# Mutating a minibinder against the UPF0738 protein AMD01_00695

The binder covers a surface of the Bacillaceae UPF0738 protein AMD01_00695 that has two adjoining parts. One consists of strands bearing aliphatic, aromatic and acidic side chains. The other consists of helices and loops rich in tyrosine, asparagine and glutamate.

Target sequence: MQKRIEVKKSHSDQDTVYLTSELFDGEITQASATGQMITDSDHVSFIYLVDINDQFTYVSLTKEVWPHLKEVLTHNKNVKLTINDTEIELPGVKEELSYLVENIEGNANYGDDMVNEVERVFLDKEEQ

Starting binder, 87 residues: MSEIKRVEVDEVGPDILVIIYKEDGSRLAIPFNIGENREKAEKLVEKFMEKIKKALEEEDPELAQKVLEEFMRDYEELKEEEKRLRQ

Predicted complex (target, then binder):
């Protein structure tokens, strides 16, 4: 069963969005980004798939960081993730996130909460 | 080139993640973001799982590699079809 850690903290500068995850349980001996994202509609989040200590970890990008993720799409920013004291680059966020947003728009398969929040934040659509 | 050891499918909400484990310890994850093409994605995954399990049971690494390559082509075609439909 894949581990799941949440990202609720972010900030950005001109070129980069910085994401900080909750603490990963245990020591990190290696971490690498896969460049792949999926949805986690049950938690109203996006998962970035990271390989930590030779196991896939689901890094959940929660709603708290979505405004900064939008900056990746609108301003073509790079993305960095800090897990404990390890910082890695997250390639492919613009491409993967754009694809997921397009898939989710108006798509009831993802559930009302996920669709409404994605449309509100990423597509500037009217709430409710 | 490392041979395929086993394959798993994990479901996260409406999405499917196919995880391919290789003998050298490496892993390949293939996500299917199931939107309006859910039926096509499920069929593609079912076809792959049937073929890859048979190839692994027969201990035929050349067939397993051919099955994986066919799956990757079909996956890329599905992604391109979804991209065109949204435009």
């Amino acid at each position: 069963m894949q581990k799941r850690i949440e990202v609720k903290k972010s900030h950005s500068d001109q070129d980069t969005v910085y994401l900080t995850s909750e603490l990963f349980d245990g020591e990190i001996t290696q971490a690498s980004a896969t460049g792949q994202m999926i949805t986690d509609s049950d938690h109203v989040s996006f998962i970035y798939l990271v390989d930590i200590n030779d196991q896939f970890t689901y890094v959940s990008l929660t709603k708290e960081v979505w405004p900064h993720l939008k900056e990746v799409l609108t301003h073509n920013k790079n993305v960095k993730l800090t897990i404990n004291d390890t910082e890695i680059e997250l390639p492919g966020v613009k491409e993967e996130l754009s694809y997921l947003v397009e898939n989710i728009e108006g798509n009831a398969n993802y559930g009302d909460d996920m669709v409404n929040e994605v449309e509100r934040v990423f597509l500037d659509k009217e709430e409710q | 080139m490392s041979e395929i050891k086993r394959v798993e499918v994990d479901e996260v909400g409406p999405d499917i993640l196919v995880i391919i484990y290789k003998e050298d310890g490496s892993r390949l994850a293939i996500p299917f973001n199931i939107g309006e093409n859910r039926e096509k994605a499920e069929k593609l995954v079912e076809k792959f799982m049937e073929k890859i399990k048979k190839a692994l049971e027969e201990e035929d690494p050349e067939l397993a590699q051919k099955v994986l390559e066919e799956f990757m082509r079909d996956y890329e075609e599905l992604k391109e079809e979804e991209k065109r439909l949204r435009q």

All structures and binding changes described here are computational predictions, not experimental observations.

At the start, binder strand residues V12, L17, I19 and A29 cover a hydrophobic patch formed by target I38, L49, F56 and Y58. The binder loop around N33 and its second helix meet the region from target Y99 to Y110. Each candidate is made from the working design, the best so far, and compared with it.

## N33R + G35A + E36D + E82H

Adding N33->R + G35->A + E36->D + E82->H to the binder should make binding tighter. R33 keeps the asparagine's contacts with target Y99, L100 and N103. It also reaches target I38, hydrogen-bonds to the M37 backbone and forms a salt bridge with E96.

A35 rests against target N109 and Y110, D36 gains hydrogen bonds to target N107 and N109, and H82 bonds to target N103 instead of Y99. No mutation can be credited alone, and all four enter the working design.

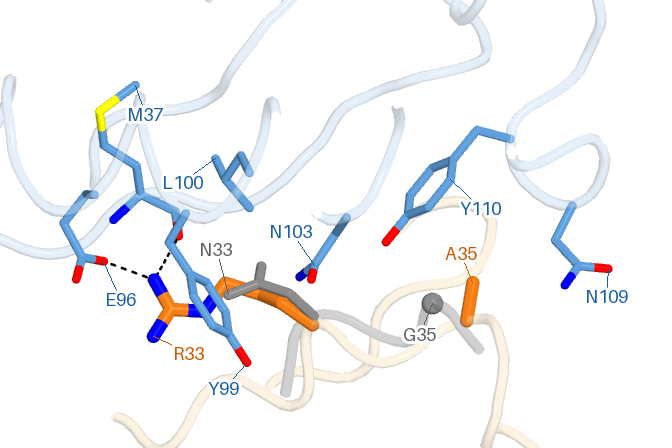
N33->R + G35->A near target M37, E96, N109 and Y110, with old side chains gray, new ones orange and target residues blue. Dashes in these pictures mark polar contacts in a single prediction; the text counts only contacts that most of the models share.

## R33L

With R33->L, the binder is expected to bind less tightly. Leucine preserves the packing against target I38, Y99 and L100, but the bonds to M37, E96 and N103 disappear. Hydrophobic contact alone appears insufficient here, and R33 stays.

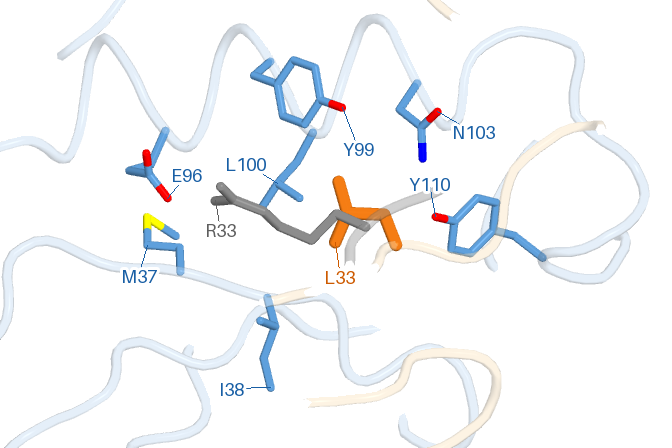
R33->L among target I38, E96, Y99 and L100.

## V12M + I19W + R33H + R86N

With V12->M + I19->W + R33->H + R86->N, the predicted association deteriorates sharply. The candidate cannot be placed reliably on the target, so its contacts are unknown. Larger residues at binder positions 12 and 19 may crowd the target strands, and histidine may fall short of target E96, but these effects cannot be separated.

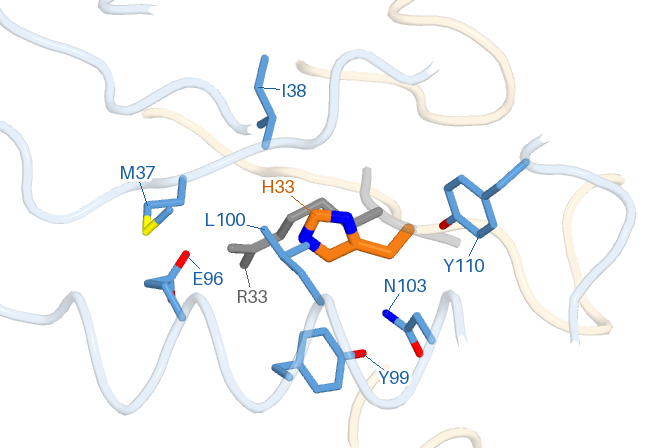
R33->H beside target M37, E96 and Y99.

## Y21F

Introducing Y21->F should weaken binding. Binder Y21 only grazes target Q2, and without the hydroxyl no lasting contact remains. Elsewhere, binder K83 leaves target Y99 while binder R27 meets target Q55. These small shifts do not clearly explain the loss.

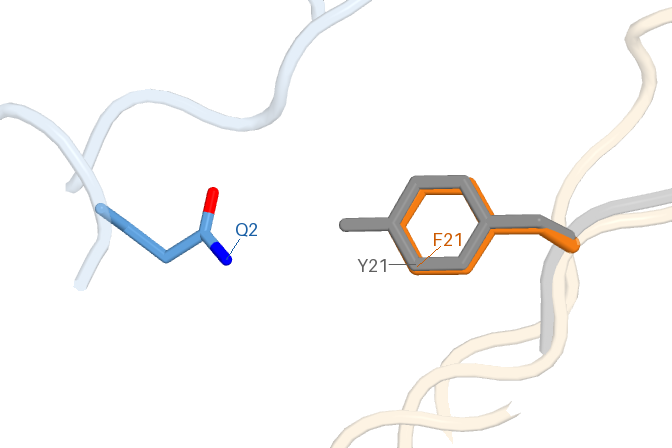
Y21->F near target Q2.

## E8K

With E8->K, weaker binding is expected. Binder E8 hydrogen-bonds to target Q2, whereas lysine merely brushes M1 and Q2. The salt bridge from binder R27 to target D54 also disappears. A hydrogen-bond acceptor probably suits this position, and E8 stays.

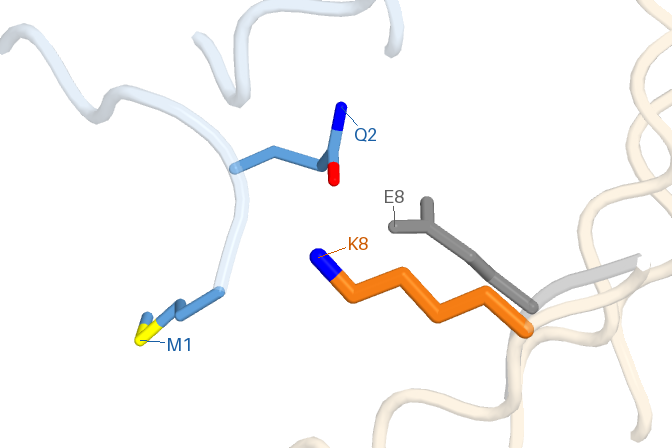
E8->K beside target M1 and Q2.

## D15E + L17G + A35S + K83R

With D15->E + L17->G + A35->S + K83->R, the modelled association becomes much worse. No dependable bound arrangement emerges. In the working design, D15 hydrogen-bonds to target T39 and Y110, and L17 covers target L49 and Y58. Glycine removes that hydrophobic side chain and tends to destabilize strands, although the other mutations may share responsibility.

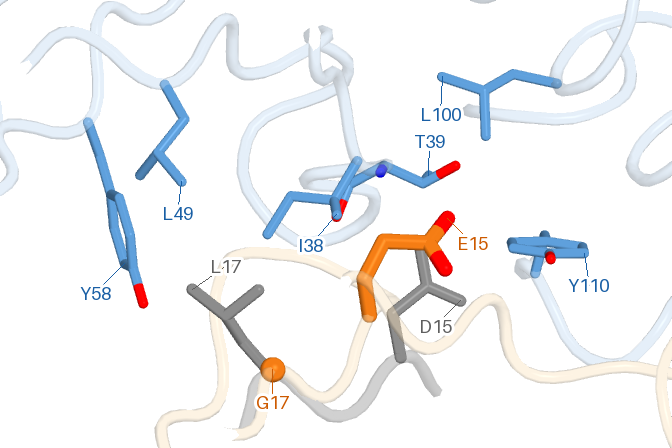
D15->E + L17->G, laid onto the working design's pose, near target T39, L49, Y58 and Y110.

## K83E

Adding K83->E should tighten binding. Lysine lies against target Y99, while glutamate scarcely reaches it, so the contacts do not account for the gain. E83 joins the working design.

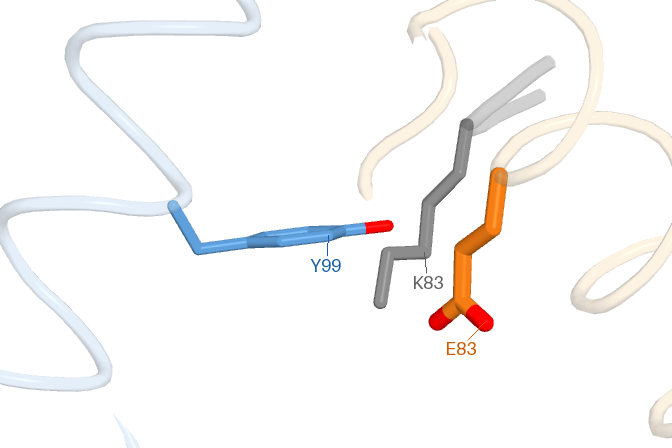
K83->E beside target Y99.

## I19T

With I19->T, the binder is expected to bind about as tightly. The smaller threonine loses target Q2 but still meets F56, suggesting that this position's contact with Q2 contributes little. The working design keeps I19.

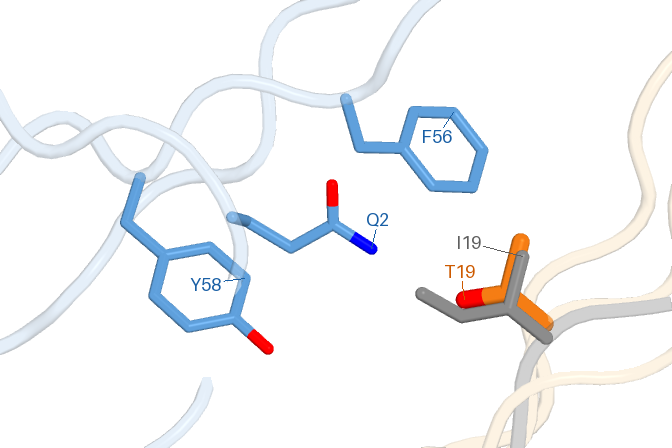
I19->T near target Q2, F56 and Y58.

## D15L + A29L + R33Y + A35L

With D15->L + A29->L + R33->Y + A35->L, the computed association deteriorates. Binder L15 trades hydrogen bonds with target T39 for packing on I38. Binder L29 gains target L49 but loses its backbone bond to Q36. Y33 retains only target Y99 and L100, and L35 hardly reaches target N109. Added hydrophobic bulk apparently fails to repay the lost polar bonds.

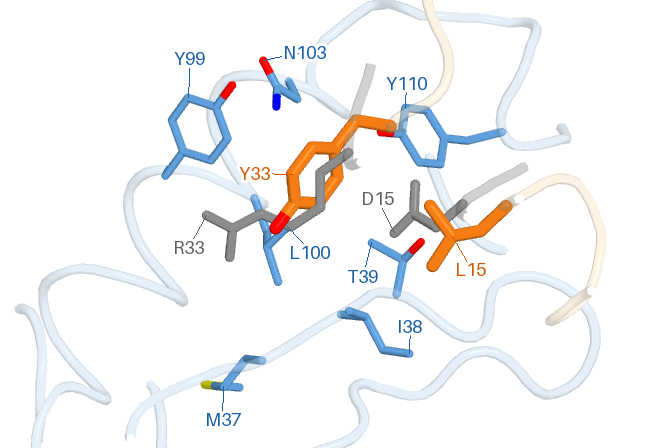
R33->Y + D15->L near target I38, T39, Y99 and L100.

## R33Y

On its own, R33->Y should make binding weaker. Here tyrosine keeps the bond to the target M37 backbone and the packing on I38, Y99 and L100. Like leucine, however, it loses the links to target E96 and N103, which suggests that they underlie arginine's advantage.

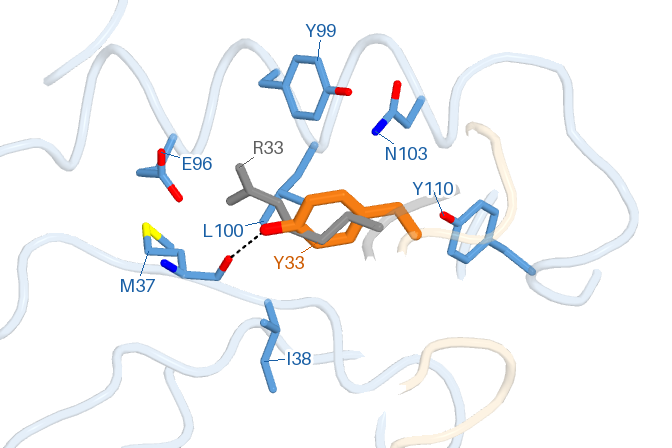
R33->Y among target M37, E96, Y99 and N103.

## N37L

With N37->L, the binder is expected to bind more tightly. Neither residue makes a persistent target contact, and binder H82 loses its hydrogen bond to target N103. The interface offers no explanation, though an effect on the binder's own loop is possible. L37 is carried forward.

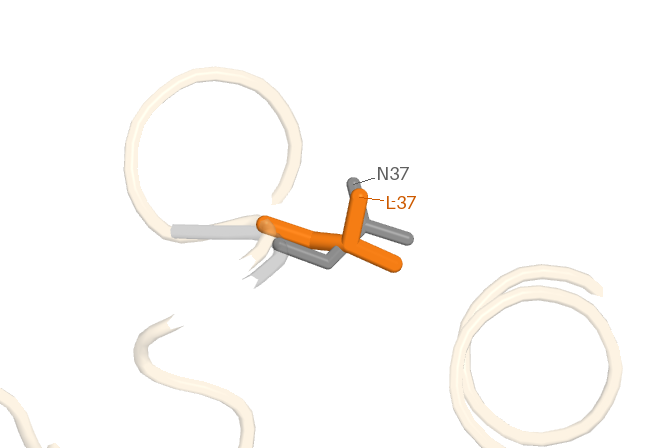
N37->L, with no target residue close enough to be drawn.

## E8D + D10P + R33K + R86L

With E8->D + D10->P + R33->K + R86->L, the predicted association weakens greatly. No trustworthy placement is found. All four original residues make polar bonds, including those to target Q2, Y58, E96 and E102, respectively. Proline may also disrupt the binder's first strand, but no single cause is isolated.

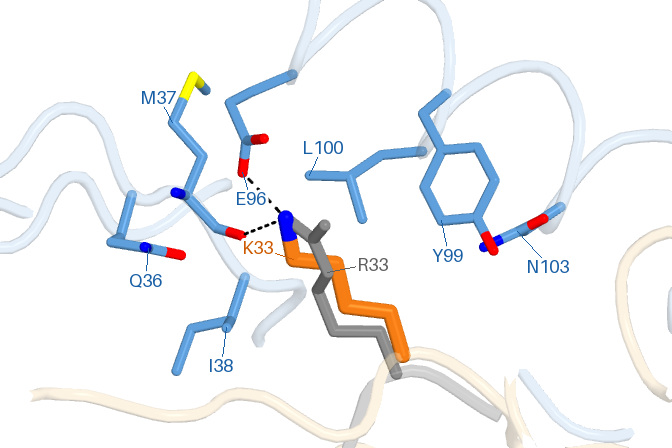
R33->K near target M37, E96 and N103.

## A29R

Introducing A29->R should make binding far weaker. Arginine keeps alanine's backbone bond to target Q36 and its packing on F56, and adds contacts with target T34 and Q36. However, binder I19 loses target Q2, and binder R27 loses its salt bridge to target D54. The long, charged side chain may be unsettling its neighbours.

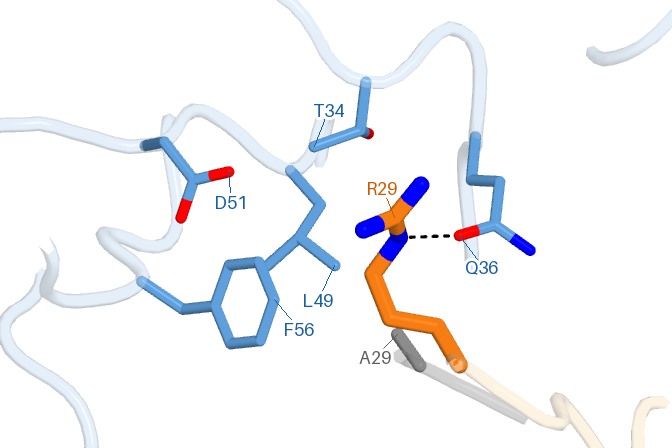
A29->R among target T34, Q36, D51 and F56.

## P14V + E83R

With P14->V + E83->R, the binder is expected to bind much more tightly. Valine lies against target Y110, as proline does, while R83 has no stable target partner. Binder D15 gains packing on target T39, and binder R86 bonds to the target E105 backbone.

Replacing the rigid proline may let the loop settle, and arginine may complement the acidic target at a distance. Neither mutation is tested alone, and both enter the working design.

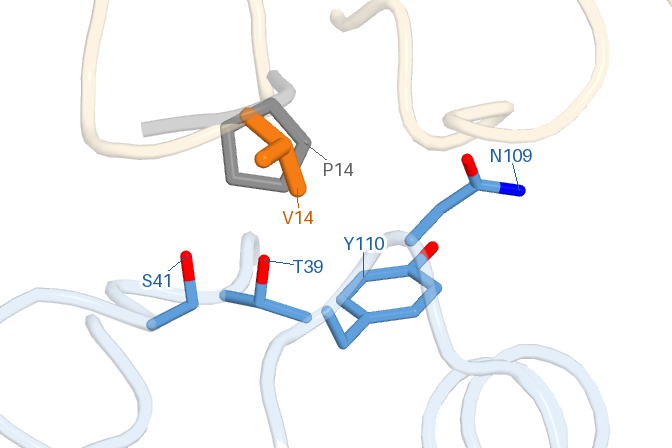
P14->V near target T39, S41, N109 and Y110.

## A29Y

With A29->Y, the modelled association worsens. Tyrosine adds packing on target T34 and L49 and a hydrogen bond to D51, but binder R27 loses target F56. As with arginine, a larger residue at position 29 seems to gain contacts at a neighbour's expense. A29 stays.

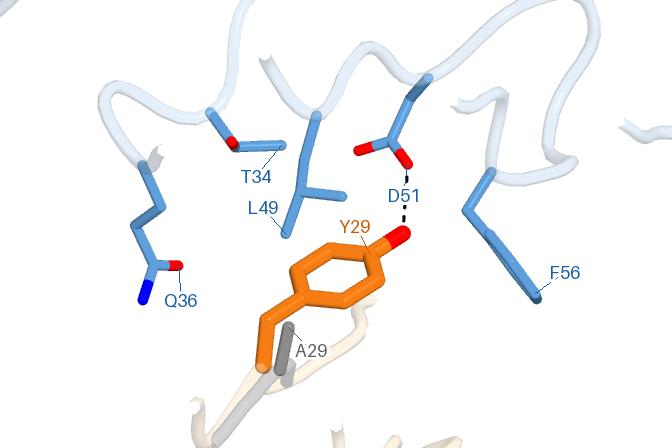
A29->Y among target T34, L49, D51 and F56.

## I19L

Adding I19->L should leave binding about the same. Leucine meets target Q2 and F56 just as isoleucine does. Binder L17 shifts from target L49 to I38, and binder Y21 reaches target F56, apparently with little net effect. I19 is retained.

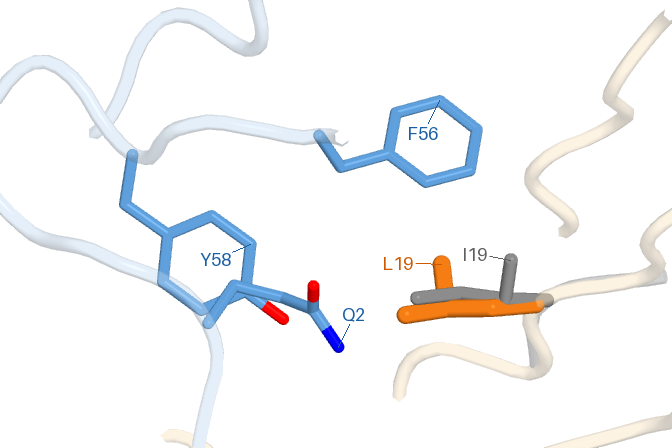
I19->L near target Q2, F56 and Y58.

## P14V + N33R + G35A + E36D + N37L + E82H + K83R

The best design overall is the candidate produced by P14->V + E83->R, which is predicted to bind far more tightly than the starting binder.

Final sequence: MSEIKRVEVDEVGVDILVIIYKEDGSRLAIPFRIADLREKAEKLVEKFMEKIKKALEEEDPELAQKVLEEFMRDYEELKEEHRRLRQ

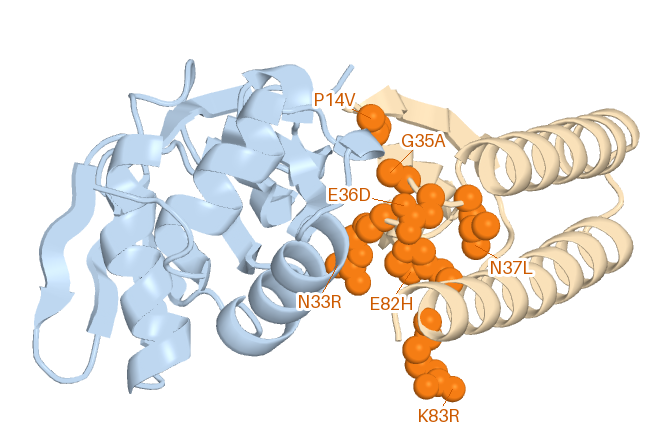
The final complex, with the target pale blue, the binder pale orange and side chains that differ from the start as orange spheres.

Against the target strands, the predictions favor moderately sized hydrophobic residues surrounded by polar bonds. Binder V12, L17 and I19 cover target I38, L49, F56 and Y58, with position 19 also tolerating threonine or leucine. Around them, binder D10 bonds to target Y58, D15 to target T39, and R27 to target D51 and D54. In the binder, position 29 does best with a small alanine, E8 is preferred to lysine, and Y21 to phenylalanine.

Against the helices and loops, the clearest preference is for binder R33, which combines packing with a salt bridge to target E96. Binder V14 and A35 meet target Y110, D36 bonds to target N107 and N109, and R86 to the target backbone at E102 and E105. Binder L37 and R83 belong to the favored design despite lacking steady target contacts.

The predictions discourage enlarging binder position 29 or replacing R33 with an uncharged residue. Glycine or proline in the binder's interface strands also warrants caution, although that evidence comes only from combined mutations.